Side-chain substitutions in a minibinder against the nucleoid-associated protein AMS14_10825

The target is the nucleoid-associated protein AMS14_10825 from unclassified Planctomycetota, possibly represented here by a single domain.

Target sequence: MAGIGDLVGMMRNLGGLQAKVQAAQDELARQTAEGSAGGGMVIAKVNGRLDLVDLVIEPEMAGDDVELLQDMVKAAVCQAMDKARDLQRQEFSKLLGGMPLPPGLEGLLGQ

The site lies mainly on helices near the two ends of the target chain and on adjoining loops. It is rich in leucine and methionine, with polar and charged residues among them. The minibinder has 91 residues and meets it with four helices.

Starting design: SRRRRQKRFIRRLRRSMREVFEKMAKRLKVGKKPRRRIKRRLDRLFDILLESDRPISEERLILIGMIFLSQQFQEEAGGNAFDLVQDVIGS

Modelled complex:
């Protein structure tokens, strides 16, 4: 299976493609999305590369119910991750922008 | 002609993307059912590209393939699959 080596050659012949991809990843690292649970008692922040970059838990959540706290943390993080995936789709759309896509392709790429 | 050159490039790219797909599925330990789903959608992507009359640059074709595989594996396996696409290509 020698197809990947051919892809590397294709990419080298297209100067600037790797720089464009890196710039998109750098922009995603700078963008953040926030999720919350428990009326703001738990707040999670995730960047556009899907890294968890902050988690804030109000001290009132430091009670006996560890399972409740775990559920709220999972909910806040999942919400933040869903929003961060939207940031990714927006950045990928910019990377592909400029020309109309063939019919049917937009649905396939999640747009 | 431009149309014939584009189709030849898309067929080359399809071969390369199938290999990237196989390596990604192996590294992420993707189960048989989601692996089959991704493969079916990958084939559909290239069918659409091959049937298109529109001029599409080689740069955009490569990006479409990379973004597609990233999104599919991210949906099925989680994590930042776009970094993995680049890593598989660069290895």
């Amino acid at each position: 299976m020698a197809g990947i080596g051919d892809l590397v050659g294709m990419m080298r012949n297209l100067g600037g493609l790797q720089a464009k991809v890196q710039a998109a990843q750098d922009e995603l690292a700078r963008q953040t999305a926030e999720g919350s649970a428990g009326g703001g008692m738990v707040i999670a922040k995730v960047n556009g590369r899907l890294d968890l970059v902050d988690l804030v838990i109000e001290p009132e959540m430091a009670g006996d119910d560890v399972e409740l706290l775990q559920d709220m943390v999972k909910a806040a993080v999942c919400q933040a991750m869903d929003k961060a995936r939207d940031l990714q789709r927006q950045e990928f759309s910019k990377l592909l922008g400029g020309m109309p896509l063939p019919p049917g392709l937009e649905g396939l790429l999640g747009q | 002609s431009r149309r014939r050159r584009q189709k030849r490039f898309i067929r080359r790219l399809r071969r390369s993307m199938r290999e990237v797909f196989e390596k990604m599925a192996k590294r992420l330990k993707v189960g048989k059912k989601p692996r089959r789903r991704i493969k079916r959608r990958l084939d559909r992507l290239f069918d659409i590209l091959l049937e298109s009359d529109r001029p599409i640059s080689e740069e955009r074709l490569i990006l479409i393939g990379m973004i597609f595989l990233s999104q599919q594996f991210q949906e099925e396996a989680g994590g930042n699959a776009f970094d993995l696409v680049q890593d598989v290509i660069g290895s």

All structures and outcomes described here come from computation, and no affinity has been measured. Each variant is made from, and compared with, the best design so far, called the incumbent. Substitutions are always in the binder.

(1) The first variant changes leucine 45 to phenylalanine and glutamate 59 to threonine. Leu45, in helix 2, rests on target Leu105 and Leu108, while Glu59, in helix 3, lies against target Leu17 and forms a salt bridge with Lys20. The variant underperforms the starting design in silico. Phe45 keeps only Leu105, and the short, neutral Thr59 gives up the salt bridge and merely grazes Leu14 and Leu17. Either loss could be responsible.

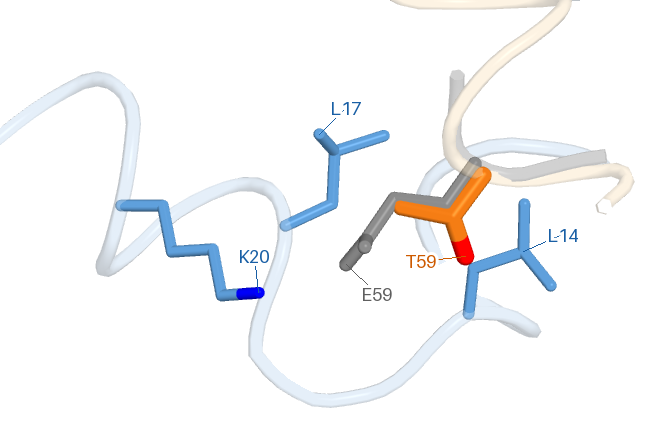
Glutamate 59 to threonine beside target Leu14, Leu17 and Lys20, with the old side chain gray, the new one orange and the target's residues blue. In every panel, a dashed line is a polar contact in that particular model; a bond that most other predictions lack is treated as absent in the text.

(2) Arginine 12 is changed to isoleucine, and isoleucine 62 to glutamate. In helix 1, Arg12 pairs with target Asp6 and touches Met10; in helix 3, Ile62 sits among target Leu7, Met10, Met11 and Leu17. The combination is predicted to be deleterious. Ile12 cannot pair with Asp6, and the binder shifts, with Glu62 leaving Leu7 and Met11 and hydrogen-bonding to target Asn13. A carboxylate plausibly suits this hydrophobic patch poorly, though its effect is not isolated.

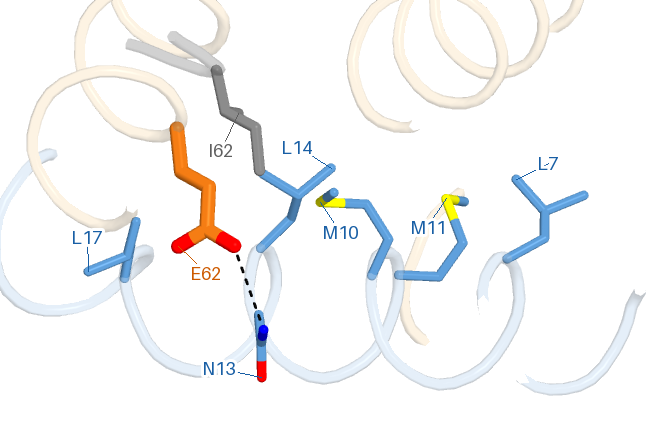
Isoleucine 62 to glutamate, with target Leu7, Met10, Met11, Asn13, Leu14 and Leu17.

(3) In helix 3, the substitution is arginine 60 to glutamine. The arginine hydrogen-bonds to the backbone of target Leu96 and leans on Met99. This variant outperforms the incumbent in silico and replaces it. Gln60 preserves both interactions. Elsewhere, binder Gln71 gains target Leu109, while binder Glu19 and Gln74 lose hydrogen bonds. The contacts offer no clear explanation, although a neutral hydrogen-bond donor may be easier to accommodate in these nonpolar surroundings.

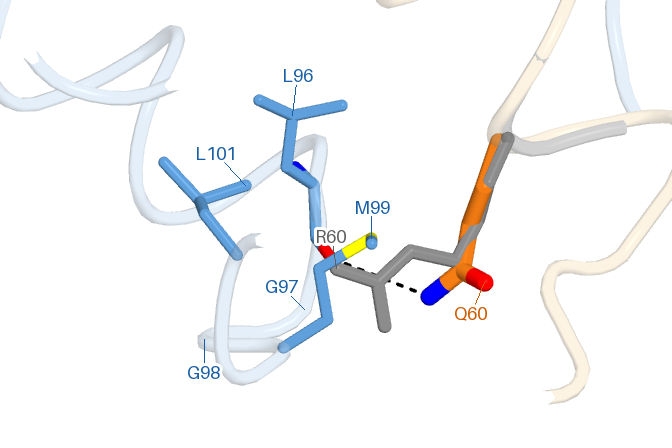
Arginine 60 to glutamine, with target Leu96, Gly97, Gly98, Met99 and Leu101.

(4) Helix 4 receives phenylalanine 82 to aspartate and aspartate 83 to glutamate. Phe82 contacts target Val21, Gln25 and Phe92, and Asp83 hydrogen-bonds to Gln25 and pairs with target Arg49. The prediction is strongly deleterious. Asp82 takes over the salt bridge but abandons Val21 and Phe92, Glu83 finds no stable partner, and binder Asn80 separates from Arg49. A relocated ion pair apparently cannot make up for the lost packing and hydrogen bonds.

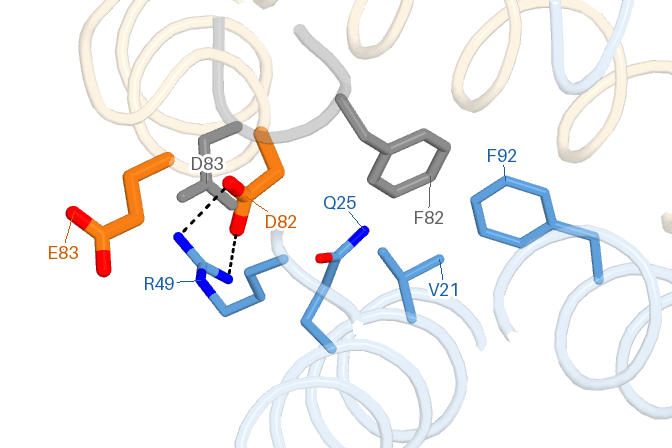
Phenylalanine 82 to aspartate and aspartate 83 to glutamate, with target Val21, Gln25, Arg49 and Phe92.

(5) This variant combines arginine 44 to lysine with arginine 54 to aspartate. Arg44 lies on target Leu108, and Arg54, in the loop after helix 2, hydrogen-bonds to the backbone of target Pro100 and Leu101. The result is neutral in silico, so the incumbent stays. Lys44 still covers Leu108, whereas Asp54 has no lasting contact, which suggests that those backbone bonds contribute little.

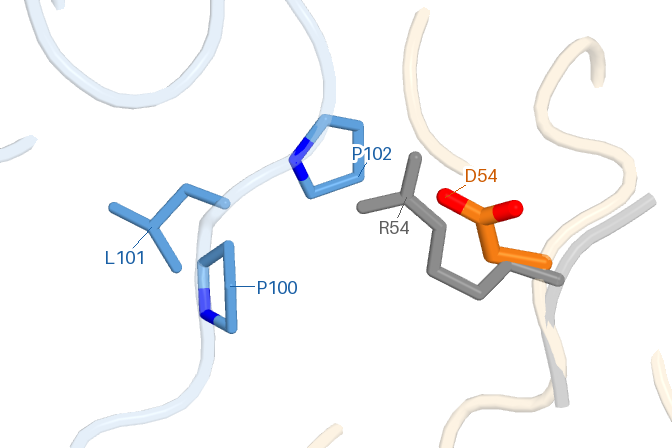
Arginine 54 to aspartate, with target Pro100, Leu101 and Pro102.

(6) Helix 2 is altered by arginine 41 to leucine. The arginine touches target Leu108 and hydrogen-bonds to the terminal Gln111. The substitution is predicted to be neutral and is not retained. Leu41 maintains the Leu108 contact without the hydrogen bond, which, at an exposed chain end, is probably worth little.

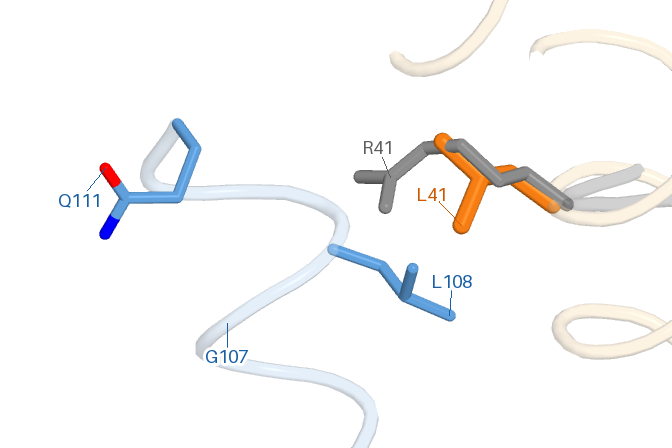
Arginine 41 to leucine, with target Gly107, Leu108 and Gln111.

(7) Isoleucine 62 to tryptophan is paired with asparagine 80 to alanine. Ile62 occupies the patch formed by target Leu7, Met10, Met11 and Leu17, and Asn80, in helix 4, lies against target Arg49 and hydrogen-bonds to its backbone. In silico, the variant underperforms by a wide margin. Trp62 adds Leu14 and a bond to the Leu7 backbone, but binder Met66 loses target Met11, and Ala80 lets go of Arg49. The indole may crowd its neighbors despite its extra contacts, or the missing asparagine may be the cause.

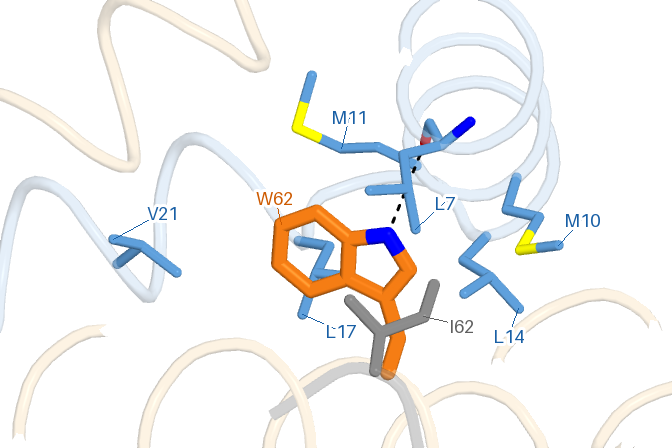
Isoleucine 62 to tryptophan, with target Leu7, Met10, Met11, Leu14, Leu17 and Val21.

(8) Here the substitutions are arginine 41 to tryptophan and glutamine 74 to histidine. Arg41 meets target Leu108 and Gln111, while Gln74, in helix 3, only brushes target Leu50, Arg85 and Gln88. Together they are predicted to be highly deleterious. Trp41 retains Leu108 and His74 hydrogen-bonds to Arg85, but binder Met66 loses Met11 and binder Asn80 loses its bond to the Arg49 backbone. Since leucine at 41 gives up Gln111 without penalty, the bulk of tryptophan or the new histidine is the likelier cause.

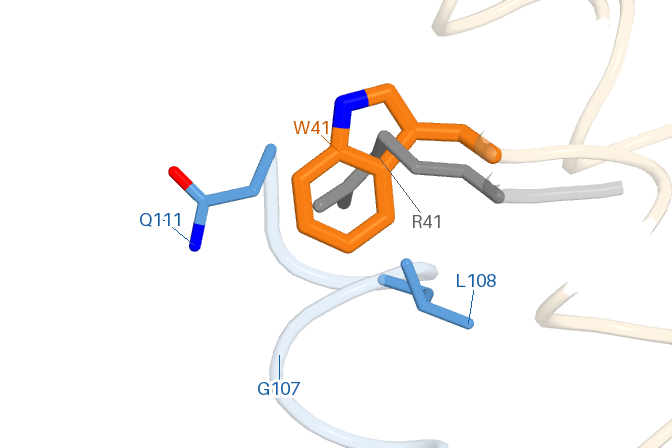
Arginine 41 to tryptophan, with target Gly107, Leu108 and Gln111.

(9) Arginine 12 to lysine accompanies arginine 41 to glutamate. The first arginine engages target Asp6 and Met10, the second Leu108 and Gln111. The variant performs on a par with the incumbent in silico and is set aside. Lys12 and Glu41 keep the nonpolar contacts while both polar interactions disappear. The Asp6 salt bridge thus seems dispensable, which points toward Glu62 as the main liability in variant 2.

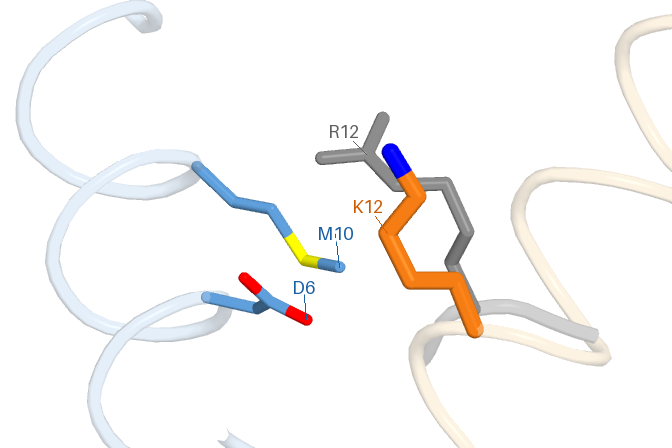
Arginine 12 to lysine, with target Asp6 and Met10.

(10) The substitution leucine 49 to valine concerns a helix 2 residue that scarcely reaches target Leu105. Its predicted effect is neutral, and the incumbent stands. Val49 settles against Leu105, while binder Leu45 loses Leu108. The packing appears to be redistributed with no net gain.

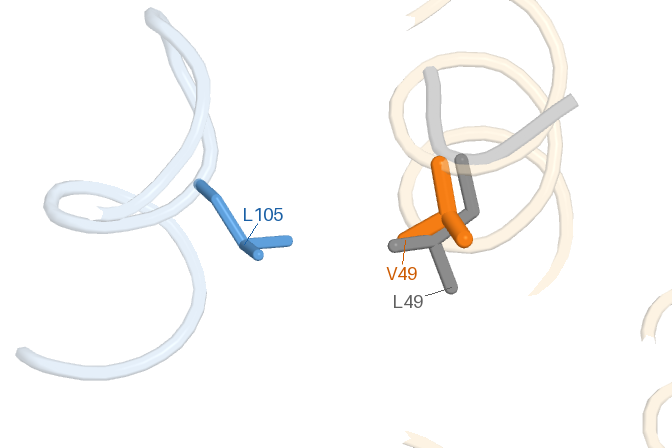
Leucine 49 to valine, with target Leu105.

(11) In helix 1, the variant changes lysine 23 to leucine, where the lysine lies against target Ile4. It underperforms in silico. Leu23 also contacts Ile4, so the local packing does not account for the decline. Further away, binder Glu59, Ile62 and Asn80 lose interactions with target Lys20, Leu7 and Arg49, respectively, perhaps through a small change in how the helices sit.

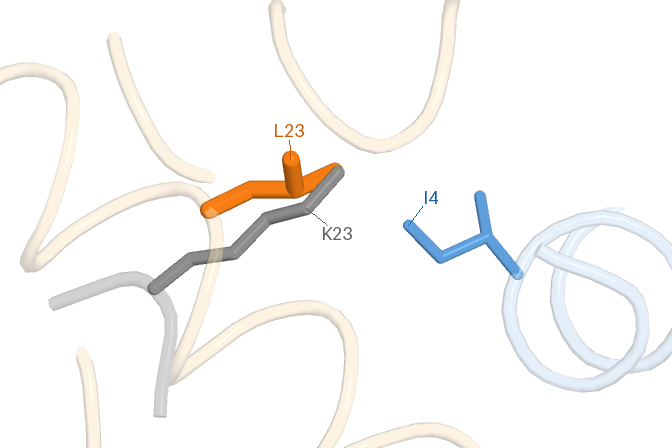
Lysine 23 to leucine, with target Ile4.

(12) The next substitution is glutamine 86 to aspartate, at a helix 4 position that hydrogen-bonds to target Gln25. It is predicted to be severely deleterious. Asp86 loses the bond and hardly reaches Val21 or Gln25. A short, charged side chain near a valine probably pays a desolvation cost while providing little packing.

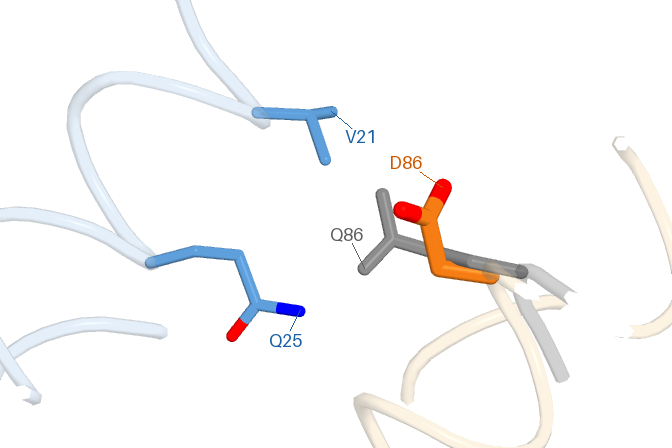
Glutamine 86 to aspartate, with target Val21 and Gln25.

(13) This variant changes leucine 45 to valine, opposite target Leu105 and Leu108, both of which the leucine contacts. No appreciable difference is predicted, and the leucine is kept. Val45 reaches the same partners, so a smaller aliphatic side chain appears sufficient.

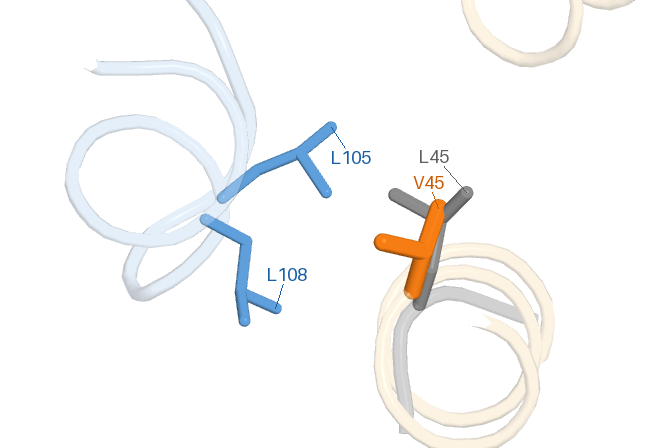
Leucine 45 to valine, with target Leu105 and Leu108.

(14) Within helix 3, the substitution is leucine 63 to methionine. Leu63 bridges the two ends of the target chain, touching Leu17, Leu95 and Leu96. The variant underperforms heavily in silico. Met63 retains Leu17 and Leu95 but exchanges Leu96 for Lys20, and binder Asn80 loses its bond to the Arg49 backbone. Hydrophobicity alone seems insufficient here; the branched shape of leucine may be what fits.

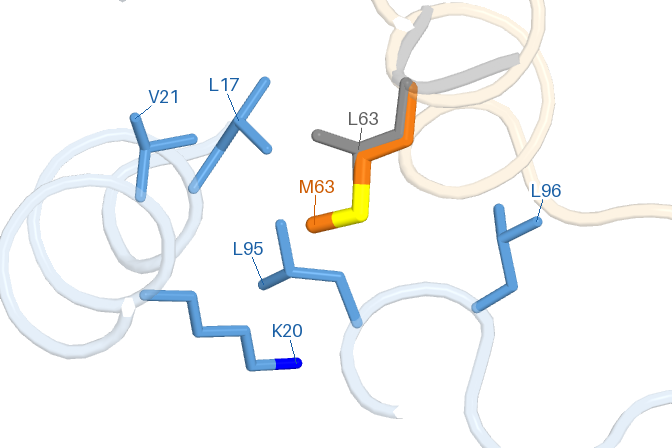
Leucine 63 to methionine, with target Leu17, Lys20, Val21, Leu95 and Leu96.

(15) Leucine 63 to phenylalanine is combined with isoleucine 64 to threonine. Leu63 contacts target Leu17, Leu95 and Leu96, and Ile64 contacts Leu96, Leu105 and Leu109. A deleterious effect is predicted. Phe63, like methionine, leaves Leu96 and reaches Lys20, also touching Val21, while the polar Thr64 only skims Leu96 and Met99. Poorer coverage of the target's leucines is a plausible cause, and both substitutions contribute to that loss of contact.

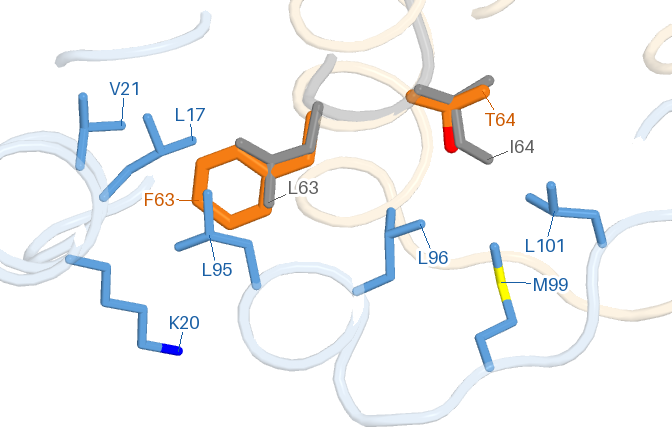
Leucine 63 to phenylalanine and isoleucine 64 to threonine, with target Leu17, Lys20, Val21, Leu95, Leu96, Met99 and Leu101.

(16) Helix 4 receives phenylalanine 82 to methionine and glutamine 86 to methionine. Phe82 lies on target Val21, Gln25 and Phe92, and Gln86 hydrogen-bonds to Gln25. The pair is predicted to be beneficial, and both join Gln60 in the new incumbent. Met82 keeps the phenylalanine's partners, while Met86 trades the hydrogen bond for packing on Gln18 and Val21. Binder Gln74 engages target Leu50 and Gln88, and the backbone of binder Gly79 bonds to Arg49 as Asn80 loses its bond to the Arg49 backbone. Flexible nonpolar side chains probably suit the surface around Val21, consistent with the aspartate results, but neither methionine can be credited alone.

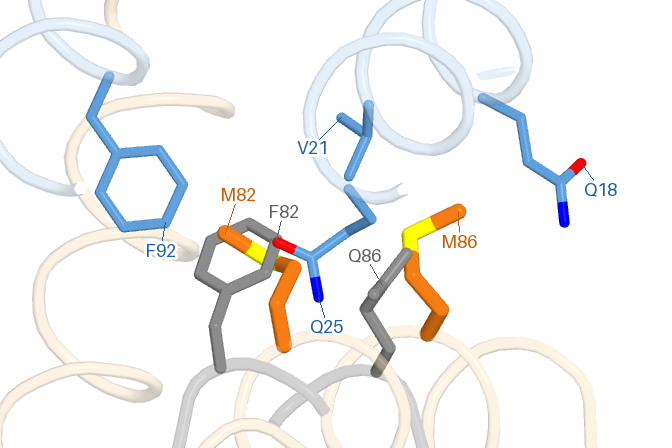
Phenylalanine 82 to methionine and glutamine 86 to methionine, with target Gln18, Val21, Gln25 and Phe92.

(17) Helix 1 carries serine 16 to alanine and lysine 26 to arginine. Ser16 sits against target Gly3 and Leu7 and hydrogen-bonds to the Gly3 backbone; Lys26 has no persistent target contact. The variant matches the incumbent in silico and is not adopted. Ala16 keeps the packing, and Arg26 remains unengaged. A small side chain seems to be enough at 16, even without the hydroxyl.

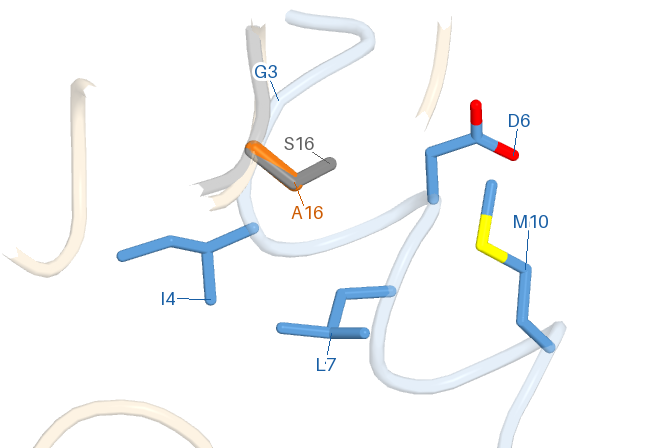
Serine 16 to alanine, with target Gly3, Ile4, Asp6, Leu7 and Met10.

(18) Leucine 13 to isoleucine is introduced with leucine 45 to tyrosine. Leu13, in helix 1, lightly touches target Leu7 and Met10, and Leu45 rests on Leu105 and Leu108. In silico, the incumbent outperforms this variant. Ile13 gains firmer contact with Met10 and Tyr45 keeps both leucines, but binder Ile64 slips from Leu105 to Met99, and binder Gly79 loses its bond to Arg49. An aromatic ring at 45 may be too bulky, although neither ring was tested alone.

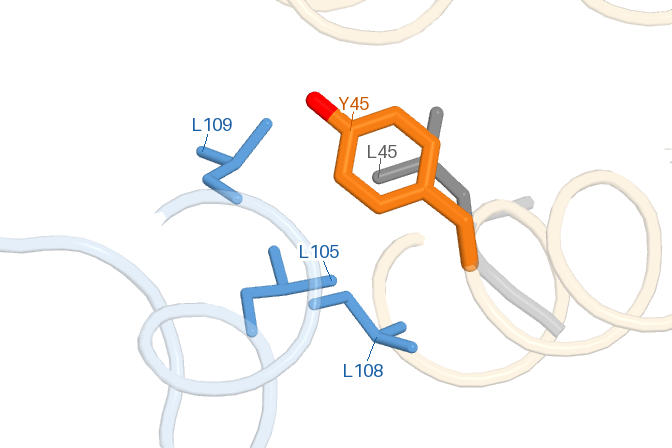
Leucine 45 to tyrosine, with target Leu105, Leu108 and Leu109.

The best design overall is variant 16, which carries arginine 60 to glutamine, phenylalanine 82 to methionine and glutamine 86 to methionine. It far outperforms the starting design in silico, and its interface is predicted with confidence.

Final design: SRRRRQKRFIRRLRRSMREVFEKMAKRLKVGKKPRRRIKRRLDRLFDILLESDRPISEEQLILIGMIFLSQQFQEEAGGNAMDLVMDVIGS

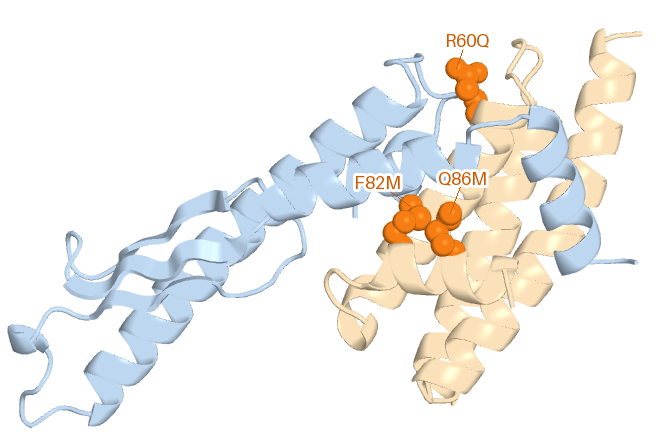
The final complex, with the target pale blue, the binder pale orange and the side chains that differ from the start as orange spheres.

The predictions favor a binder that covers this target's hydrophobic surface with closely fitting side chains. Helix 3 supplies the center, with Ile62 against target Leu7, Met10, Met11 and Leu17, Leu63 between Leu17, Leu95 and Leu96, and Ile64 on Leu96 and Leu105. Branched aliphatic residues are preferred to every alternative tried there, with the clearest evidence at 63. Beside them, glutamine is favored over arginine at 60. In helix 4, the predictions favor methionines at 82 and 86 around target Val21, flanked by binder Asp83, which links to target Gln25 and Arg49. In helix 2, leucine or valine serves at 45.

Peripheral polar interactions at binder positions 12, 16, 41 and 54 appear expendable, although lysine is preferred to leucine at 23. The predictions argue against aspartate at 86 and methionine at 63. With less certainty, because these come from paired substitutions, they also disfavor acidic residues at 62 and 82, threonine at 59 and 64, and large aromatic rings at 41, 45, 62 and 63.